The binder covered a surface of the acylphosphatase from Raineyella made up of the end of a helix, the loop following it and the exposed edge of a β-strand. The binder was a nanobody (VHH) of 125 residues, numbered here sequentially along the chain rather than by an antibody scheme. All structures and binding changes described were computed from modelled interfaces, and none was measured.

Target sequence: MTDTSLEELHAVVHGHVQGVGFRFWTERQAAQLGLVGWVANRSNGTVEILAQGTHEQVVELLRKLKSPMTPGAVEFLDREIRTPTQRYHSFDISY

Starting nanobody sequence: QVQLVESGGGSVQAGGSLRLSCAASGSISSIDFYGWFRQAPGKEREGVAALDTGDGDTYYANSVKGRFTVSLDNAKNTVYLQMNSLKPEDTALYYCAAIEIDDGDTYRIKINIYWGQGTQVTVSA

Predicted complex (target, then binder):
């Protein structure tokens, strides 16, 4: 029942990832895992993700992001797993 | 360098089955996923099924879940896609892919994909 410490994945996804359903796919994966946070398109063509949960939930989202089942085409991603400085209560598409 | 050779495509009636094979060779020890993709005329290539070589976990597109099964024969380095209950909308060129994830950098993860040449699947009504 009691989780360990809350963790936060910060990821920036590069490739053909805007306009292909990537944000909606990410939201669905995060909801299924029980993660909170947000996903957003950025003006430089990237998708930025912030996801909070247990270590296991965060690592599983990262595993899904690396998988071939993402919409579009991920070429690379930059990521950091860190201790959050604020708490979210849902996972939303942010604009 | 990784070589992928697909086989098993063909024509079947709706409701039928096909089994695709993909023989992998070359520098395959670093492959993290094998996947099947498809591309219908006028559409973007889409992922259909994937298998994680580390733990054997499988992933499927919603449109094929329950009908298609991906598997790997480690002894033969051959990836299979069993396709059951085929529908006309499954008609496409099917590609095998090998995915290498370069996850050695603490910040950047690179995703490299090796593609087969494809095998045609045609499902008639």
């Amino acid at each position: 029942m009691t989780d360990t410490s809350l963790e936060e994945l910060h990821a920036v996804v590069h490739g053909h990832v805007q306009g292909v359903g990537f944000r909606f796919w990410t939201e669905r994966q995060a909801a299924q895992l029980g993660l909170v946070g947000w996903v957003a398109n950025r003006s430089n063509g990237t998708v930025e993700i912030l996801a909070q949960g247990t270590h296991e939930q965060v690592v599983e989202l990262l595993r899904k992001l690396k998988s071939p089942m993402t919409p579009g085409a991920v070429e690379f991603l930059d990521r950091e797993i860190r201790t959050p400085t604020q708490r979210y209560h849902s996972f939303d598409i942010s604009y | 360098q990784v070589q992928l050779v697909e086989s098993g495509g063909g024509s079947v009636q709706a409701g039928g089955s096909l089994r695709l094979s993909c023989a992998a060779s070359g520098s395959i020890s670093s492959i993290d996923f094998y996947g099947w993709f498809r591309q219908a005329p006028g559409k973007e290539r889409e992922g259909v099924a994937a298998l994680d070589t580390g733990d054997g976990d499988t992933y499927y597109a919603n449109s094929v879940k329950g009908r298609f099964t991906v598997s790997l024969d480690n002894a033969k380095n051959t990836v299979y896609l069993q396709m059951n209950s085929l529908k006309p909308e499954d008609t496409a060129l099917y590609y095998c892919a090998a995915i290498e994830i370069d996850d050695g950098d603490t910040y950047r993860i690179k995703i490299n994909i090796y593609w087969g040449q494809g095998t045609q699947v045609t499902v008639s009504a």

In the starting model, the nanobody's CDR2 aspartates gathered around target Arg63, while Phe33, Phe37, Ala50 and Ile99 surrounded target Pro68. CDR3 ran along the target strand, making backbone hydrogen bonds to Glu75, Leu77 and Arg79. Every target residue named below lies between positions 60 and 80, and all others belong to the binder. Each step was compared with the baseline, the best design up to that point.

The first step, Thr106Pro/Lys110Thr/Ile113Val in CDR3, raised computed binding and became the baseline. Pro106 kept the backbone hydrogen bond to target Arg79, Thr110 only grazed Glu75 and Phe76 as the lysine had, and position 113 still made no lasting contact. Framework Phe37 lost its contact with Pro68. These contacts did not explain the gain, and no single edit could be credited.

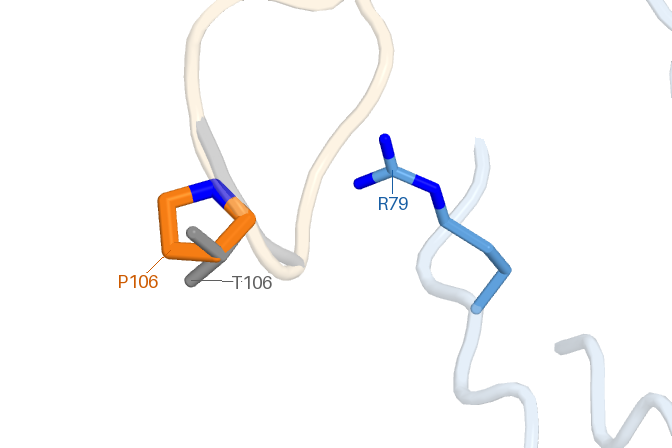
Thr106Pro beside target Arg79, with the old side chain in gray, the new one in orange and the target in blue. Throughout, dashed lines are the polar contacts of just the one model drawn; the discussion ignores those that don't recur across predictions.

Arg108Tyr gave a predicted loss. The arginine had lain against target Phe76 and formed a salt bridge with Asp78. Tyrosine touched Asp78 but could not pair with its charge, and neighbouring Tyr107 lost a backbone hydrogen bond to Arg79. A long, positive side chain probably suited this adjoining aromatic and acidic pair better.

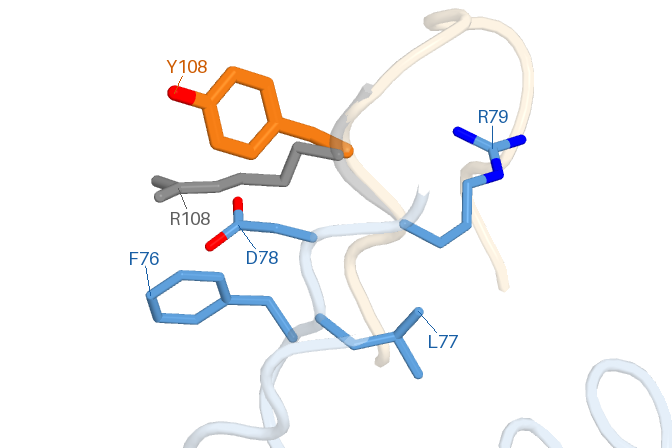
Arg108Tyr with target Phe76, Leu77, Asp78 and Arg79.

Phe33Tyr/Pro106Phe/Ile109Tyr was inferior by the score. All three positions kept their contacts, and Tyr109 added a hydrogen bond to target Arg79. Elsewhere, however, the salt bridges from Asp52 to Arg63 and from Asp103 to Lys66 disappeared, as did the backbone bond from Asp105 to Arg79. The larger side chains may have displaced the loops around them.

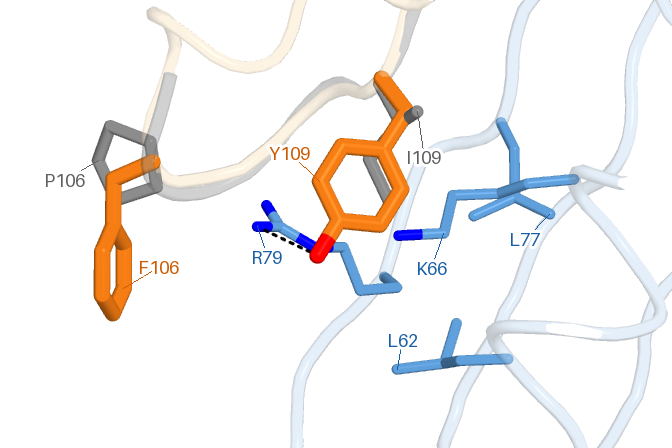
Ile109Tyr and Pro106Phe with target Leu62, Lys66, Leu77 and Arg79.

Pro106Gly left computed binding about level, and the proline stayed. Glycine made the same backbone bond to target Arg79, while Asp105 lost its own and Phe37 regained Pro68. Trading the most rigid residue for the most flexible thus mattered little.

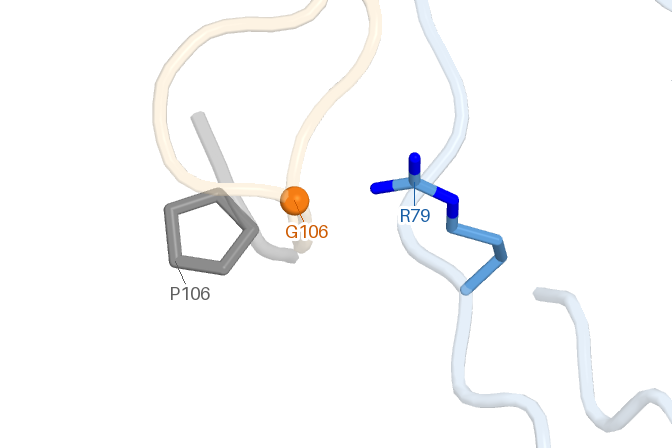
Pro106Gly beside target Arg79.

With Ile109Leu, computed binding went down. Isoleucine had sat among target Leu62, Lys66, Leu77 and Arg79. Leucine no longer reached Leu62, although it kept the other contacts and the backbone bond to Leu77. Its different branching may have fitted the site awkwardly, but the contacts alone did not settle the cause.

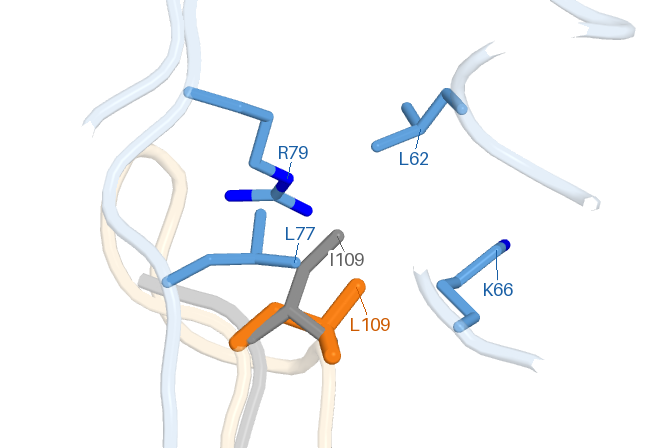
Ile109Leu among target Leu62, Lys66, Leu77 and Arg79.

A large predicted loss followed Tyr59Phe/Ile111Thr. Removing the hydroxyl at CDR2 position 59 abolished a hydrogen bond to target Arg63 while sparing the contact with Met69. Thr111 held the backbone bond to Glu75 but gave up the isoleucine's packing against Val74 and Lys66, and Tyr107 lost a backbone bond to Arg79. Either edit could have contributed, the second by putting a smaller, polar group on a nonpolar patch.

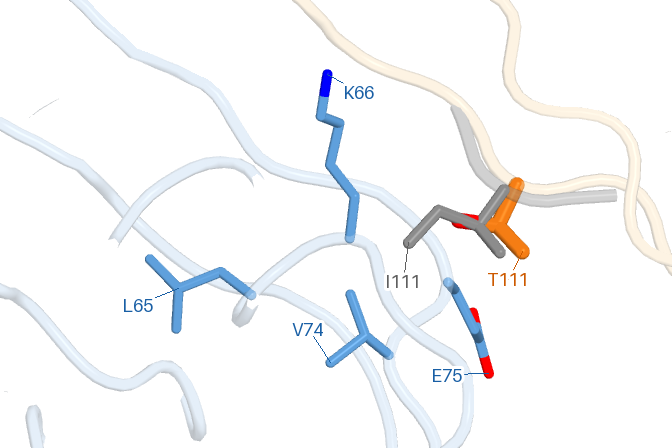
Ile111Thr with target Leu65, Lys66, Val74 and Glu75.

Pro106Ser made no appreciable difference to the score and was not kept. Serine, like threonine, proline and glycine, bonded to target Arg79 through its backbone, which suggested that the side chain here had little part in the interface.

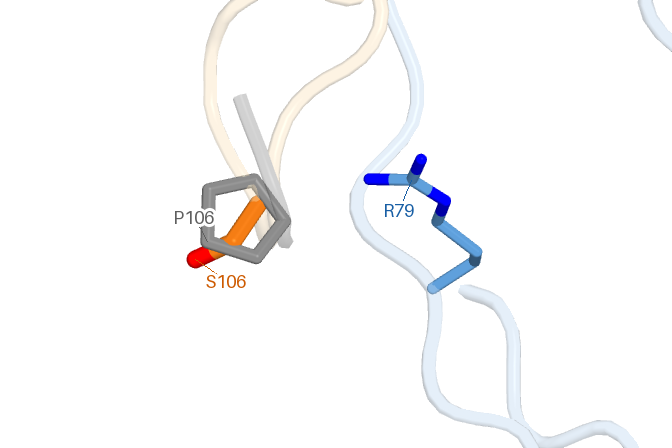
Pro106Ser beside target Arg79.

Phe33Ser/Tyr59Met/Tyr107Arg was also neutral by the score, leaving the baseline unchanged. In CDR1, Ser33 kept only a trace of the ring's contact with the target loop. Met59 lay against Ser67 and Met69 without bonding to Arg63, and Asp52 lost its salt bridge. Arg107 preserved the backbone bonds to Arg79 and reached target Glu80 with a new salt bridge, so gains and losses may have cancelled.

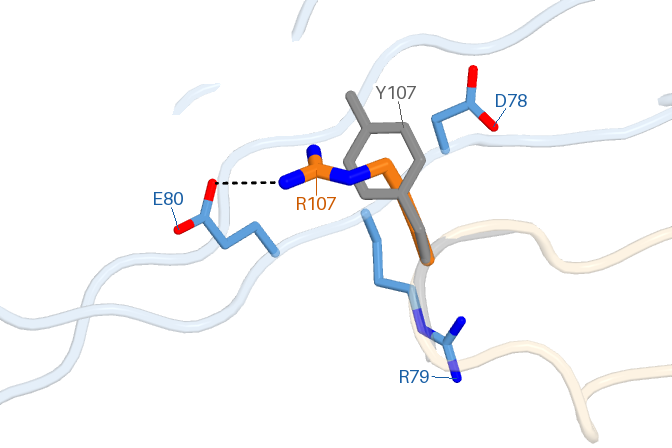
Tyr107Arg with target Asp78, Arg79 and Glu80.

Computed binding held steady with Ile109Ala, which was not carried forward. Alanine lost the side-chain contacts with target Leu62, Lys66 and Leu77 but retained the backbone bond to Leu77. Meanwhile Asp103 gained a salt bridge to Arg79, Ile111 met Glu75 and Phe37 met Pro68. The small residue perhaps let its neighbours compensate, and the missing Leu62 contact was evidently not enough to explain the earlier result with leucine.

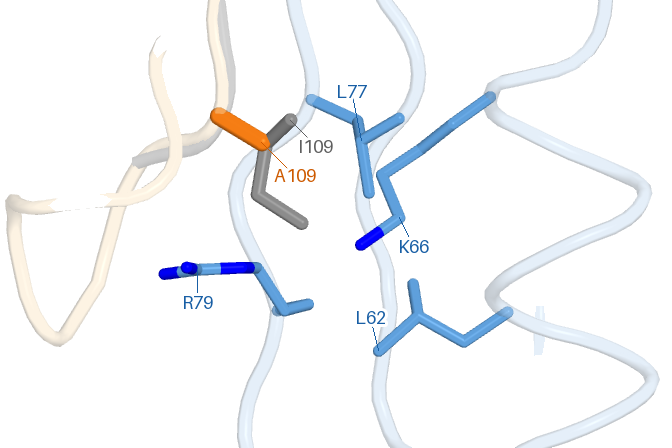
Ile109Ala among target Leu62, Lys66, Leu77 and Arg79.

Tyr107Phe brought neither a predicted gain nor a loss, and the tyrosine remained. Phenylalanine no longer rested against target Asp78 and Arg79, yet both backbone bonds to Arg79 survived. This position, too, appeared to act mainly through its main chain.

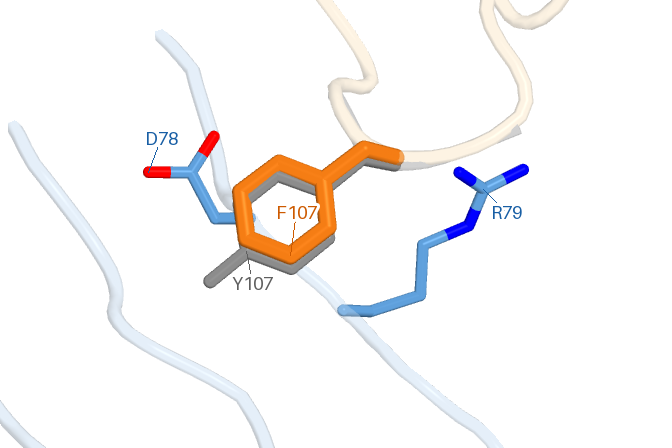
Tyr107Phe with target Asp78 and Arg79.

Asp55Leu/Ile101Val/Asp103His lowered computed binding. Leu55 made closer contact with target Arg63 than the aspartate had in this baseline, and Val101 still touched Lys66. His103 also touched Lys66 but lacked the former salt bridge, and Asp105 lost its backbone bond to Arg79. Removing two acids from a basic surface was a plausible cause, although the edits were not separated.

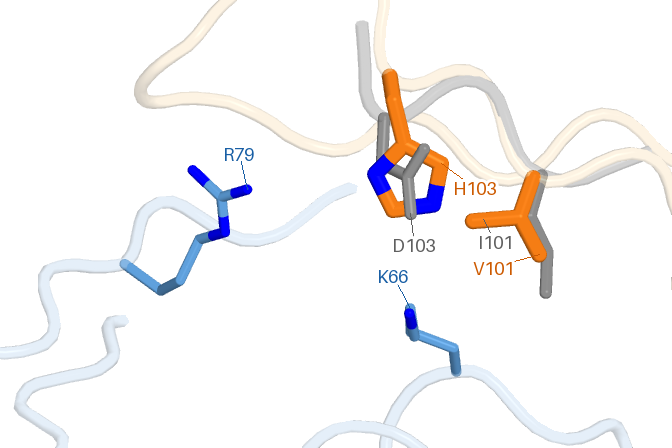
Asp103His and Ile101Val with target Lys66 and Arg79.

Phe33Ile/Tyr59Gln/Ile101Leu scored about the same as the baseline and was set aside. Ile33 kept target Pro68 but not Ser67, Gln59 kept Met69 but not the bond to Arg63, and Leu101 stayed against Lys66. The salt bridges of Asp52 and Asp103 also went, and Phe37 regained Pro68. The contacts did not explain why so many losses were tolerated.

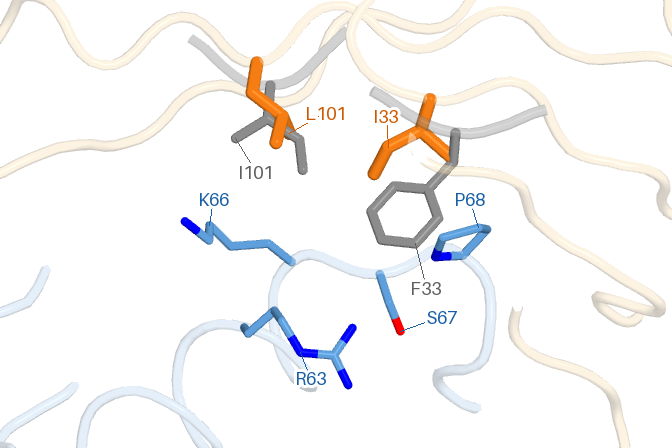
Phe33Ile and Ile101Leu with target Arg63, Lys66, Ser67 and Pro68.

For Arg108Asn/Ile109Phe, computed binding fell sharply. No reliable bound arrangement was predicted, so the new contacts could not be read. The edits removed the charge that had paired with target Asp78 and placed a ring where leucine had already fared poorly, and either might have disturbed the strand pairing.

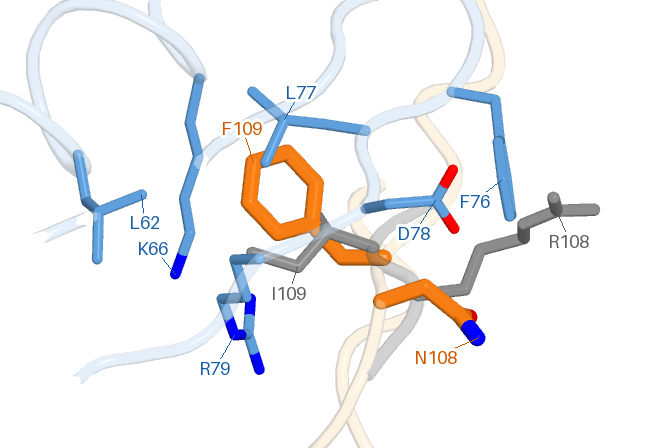
Ile109Phe and Arg108Asn with target Leu62, Lys66, Phe76, Leu77, Asp78 and Arg79.

Arg108Phe proved inferior by the score. The ring preserved contact with target Phe76 but could form no salt bridge with Asp78, and Tyr107 again lost a backbone bond to Arg79. New contacts from Asp103 to Arg79 and from Tyr107 to Glu80 did not make up the difference. Together with the tyrosine variant, this suggested that the arginine's charge mattered.

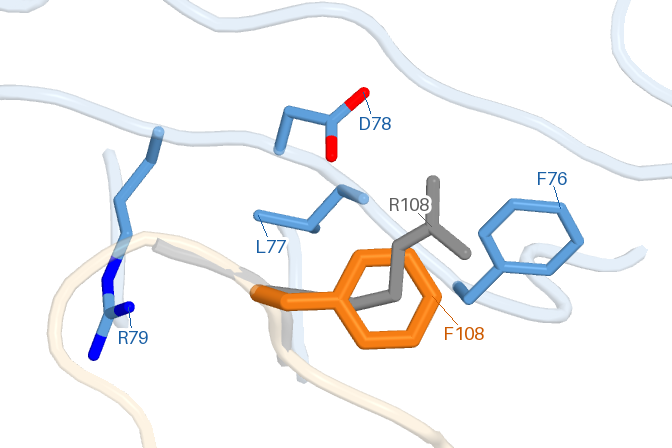
Arg108Phe with target Phe76, Leu77, Asp78 and Arg79.

Asp32Ser/Ile99Leu produced a predicted gain and was adopted as the baseline. Position 32 had no persistent contact in either form, whereas Leu99 touched target Ser67 as well as Pro68. Phe37 returned to Pro68, and Phe33 and Asp57 settled against Arg63. A closer fit around the target loop was a likely reason, though an indirect effect of removing the CDR1 acid could not be excluded.

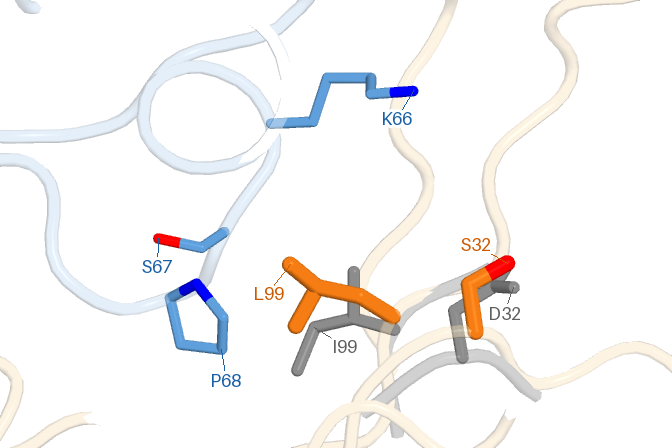
Ile99Leu and Asp32Ser with target Lys66, Ser67 and Pro68.

Phe33Ala/Ile111Asn was far inferior by the score. Ala33 kept target Pro68 but lost Arg63 and Ser67, and both Asp52 and Asp55 lost their salt bridges to Arg63. Asn111 retained Val74 and the backbone bond to Glu75 but left Lys66. This was the second large loss involving a polar residue at 111, although neither had tested that position alone.

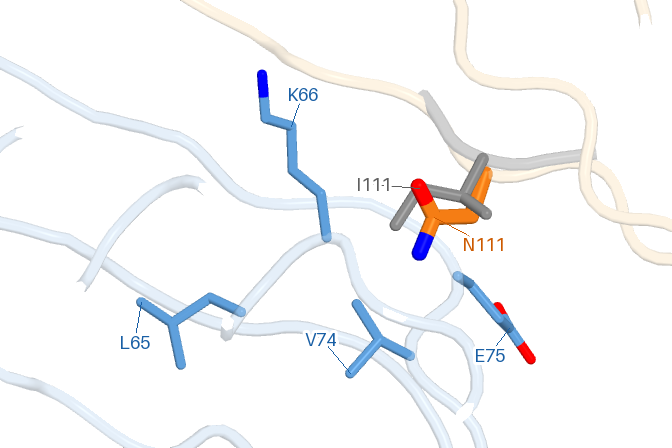
Ile111Asn with target Leu65, Lys66, Val74 and Glu75.

Computed binding dropped with Phe33His/Ile101Glu, even though Glu101 added a salt bridge to target Lys66. His33 touched only Pro68, Leu99 lost Ser67, and Tyr59 lost the contacts it made in this baseline with Glu60 and Lys64. The new charge pair seemed insufficient to offset the looser fit around the helix and loop.

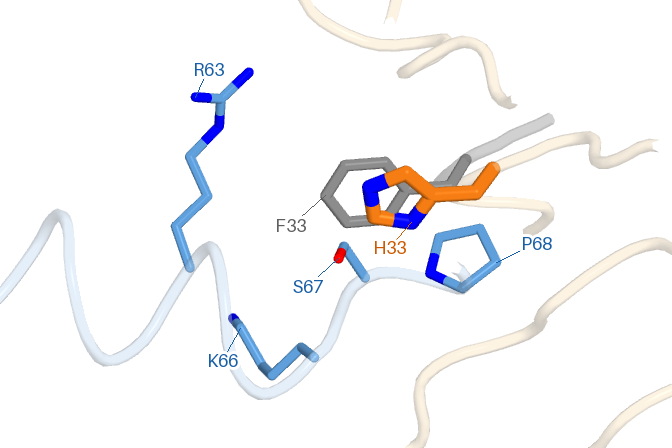
Phe33His with target Arg63, Lys66, Ser67 and Pro68.

Phe33Glu, made alone, caused a large predicted loss. Where the ring had covered target Arg63, Ser67 and Pro68, glutamate merely brushed the last two. Far from pairing with Arg63, it was accompanied by the loss of the Asp52 and Asp55 salt bridges to that residue. Because serine and isoleucine had been tolerated in combinations, the likely problem went beyond the missing ring to a negative charge placed near both the proline and the CDR2 acids.

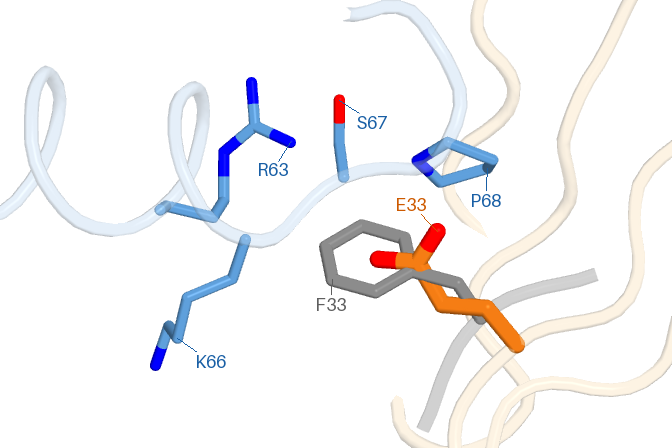
Phe33Glu with target Arg63, Lys66, Ser67 and Pro68.

Asp57Ala sent computed binding up and was kept. The aspartate had lain against target Arg63 and formed a salt bridge with it, while alanine made only marginal contact. Asp52 and Asp55 continued to pair with the arginine, so a third carboxylate may have cost more in repulsion and lost hydration than it returned.

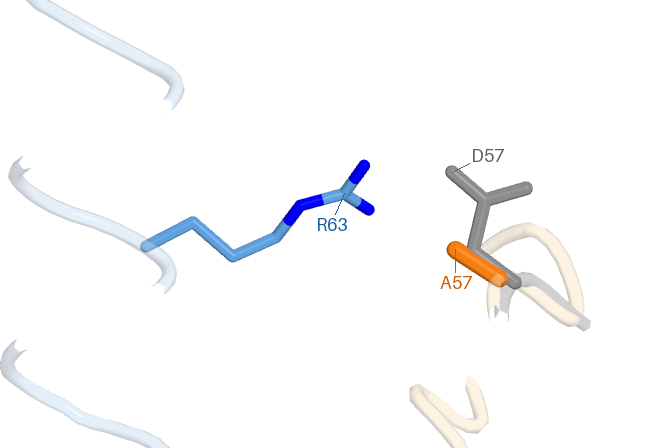
Asp57Ala beside target Arg63.

The best design overall therefore carried Asp32Ser/Asp57Ala/Ile99Leu/Thr106Pro/Lys110Thr/Ile113Val. It was far superior to the starting nanobody by the score, and its interface was predicted with confidence.

Final nanobody sequence: QVQLVESGGGSVQAGGSLRLSCAASGSISSISFYGWFRQAPGKEREGVAALDTGDGATYYANSVKGRFTVSLDNAKNTVYLQMNSLKPEDTALYYCAALEIDDGDPYRITINVYWGQGTQVTVSA

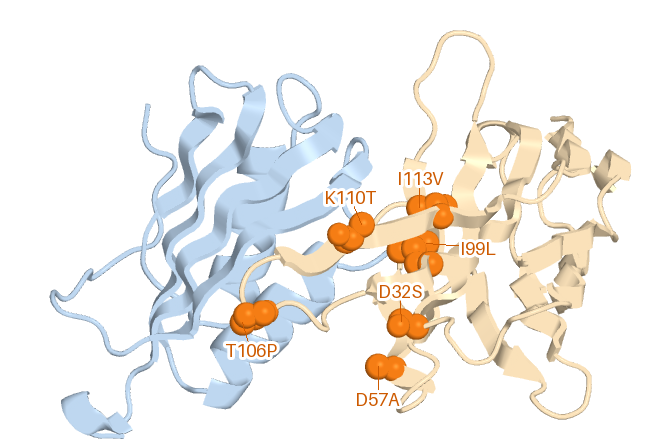
The whole final complex, with the target in pale blue, the binder in pale orange and the side chains that differ from the start as orange spheres.

Taken together, the predictions favored a CDR3 paired by its backbone with target Glu75, Leu77 and Arg79. Along it, they favored arginine at 108 across Phe76 and Asp78 and, less certainly, isoleucine at 111 against Val74 and Lys66 and aspartate at 103 opposite Lys66. Position 109 accepted isoleucine or alanine, while 106 and 107 tolerated several side chains. Around target Pro68, the best model used a nonpolar lining of Phe33, Phe37, Ala50 and Leu99, with Tyr59 against Met69. Target Arg63 was better served by two acids, Asp52 and Asp55, than by three. The predictions argued against an acid at 33, an aromatic residue at 108 and leucine at 109 and, on the evidence of combined edits only, against a ring at 109 or a polar residue at 111.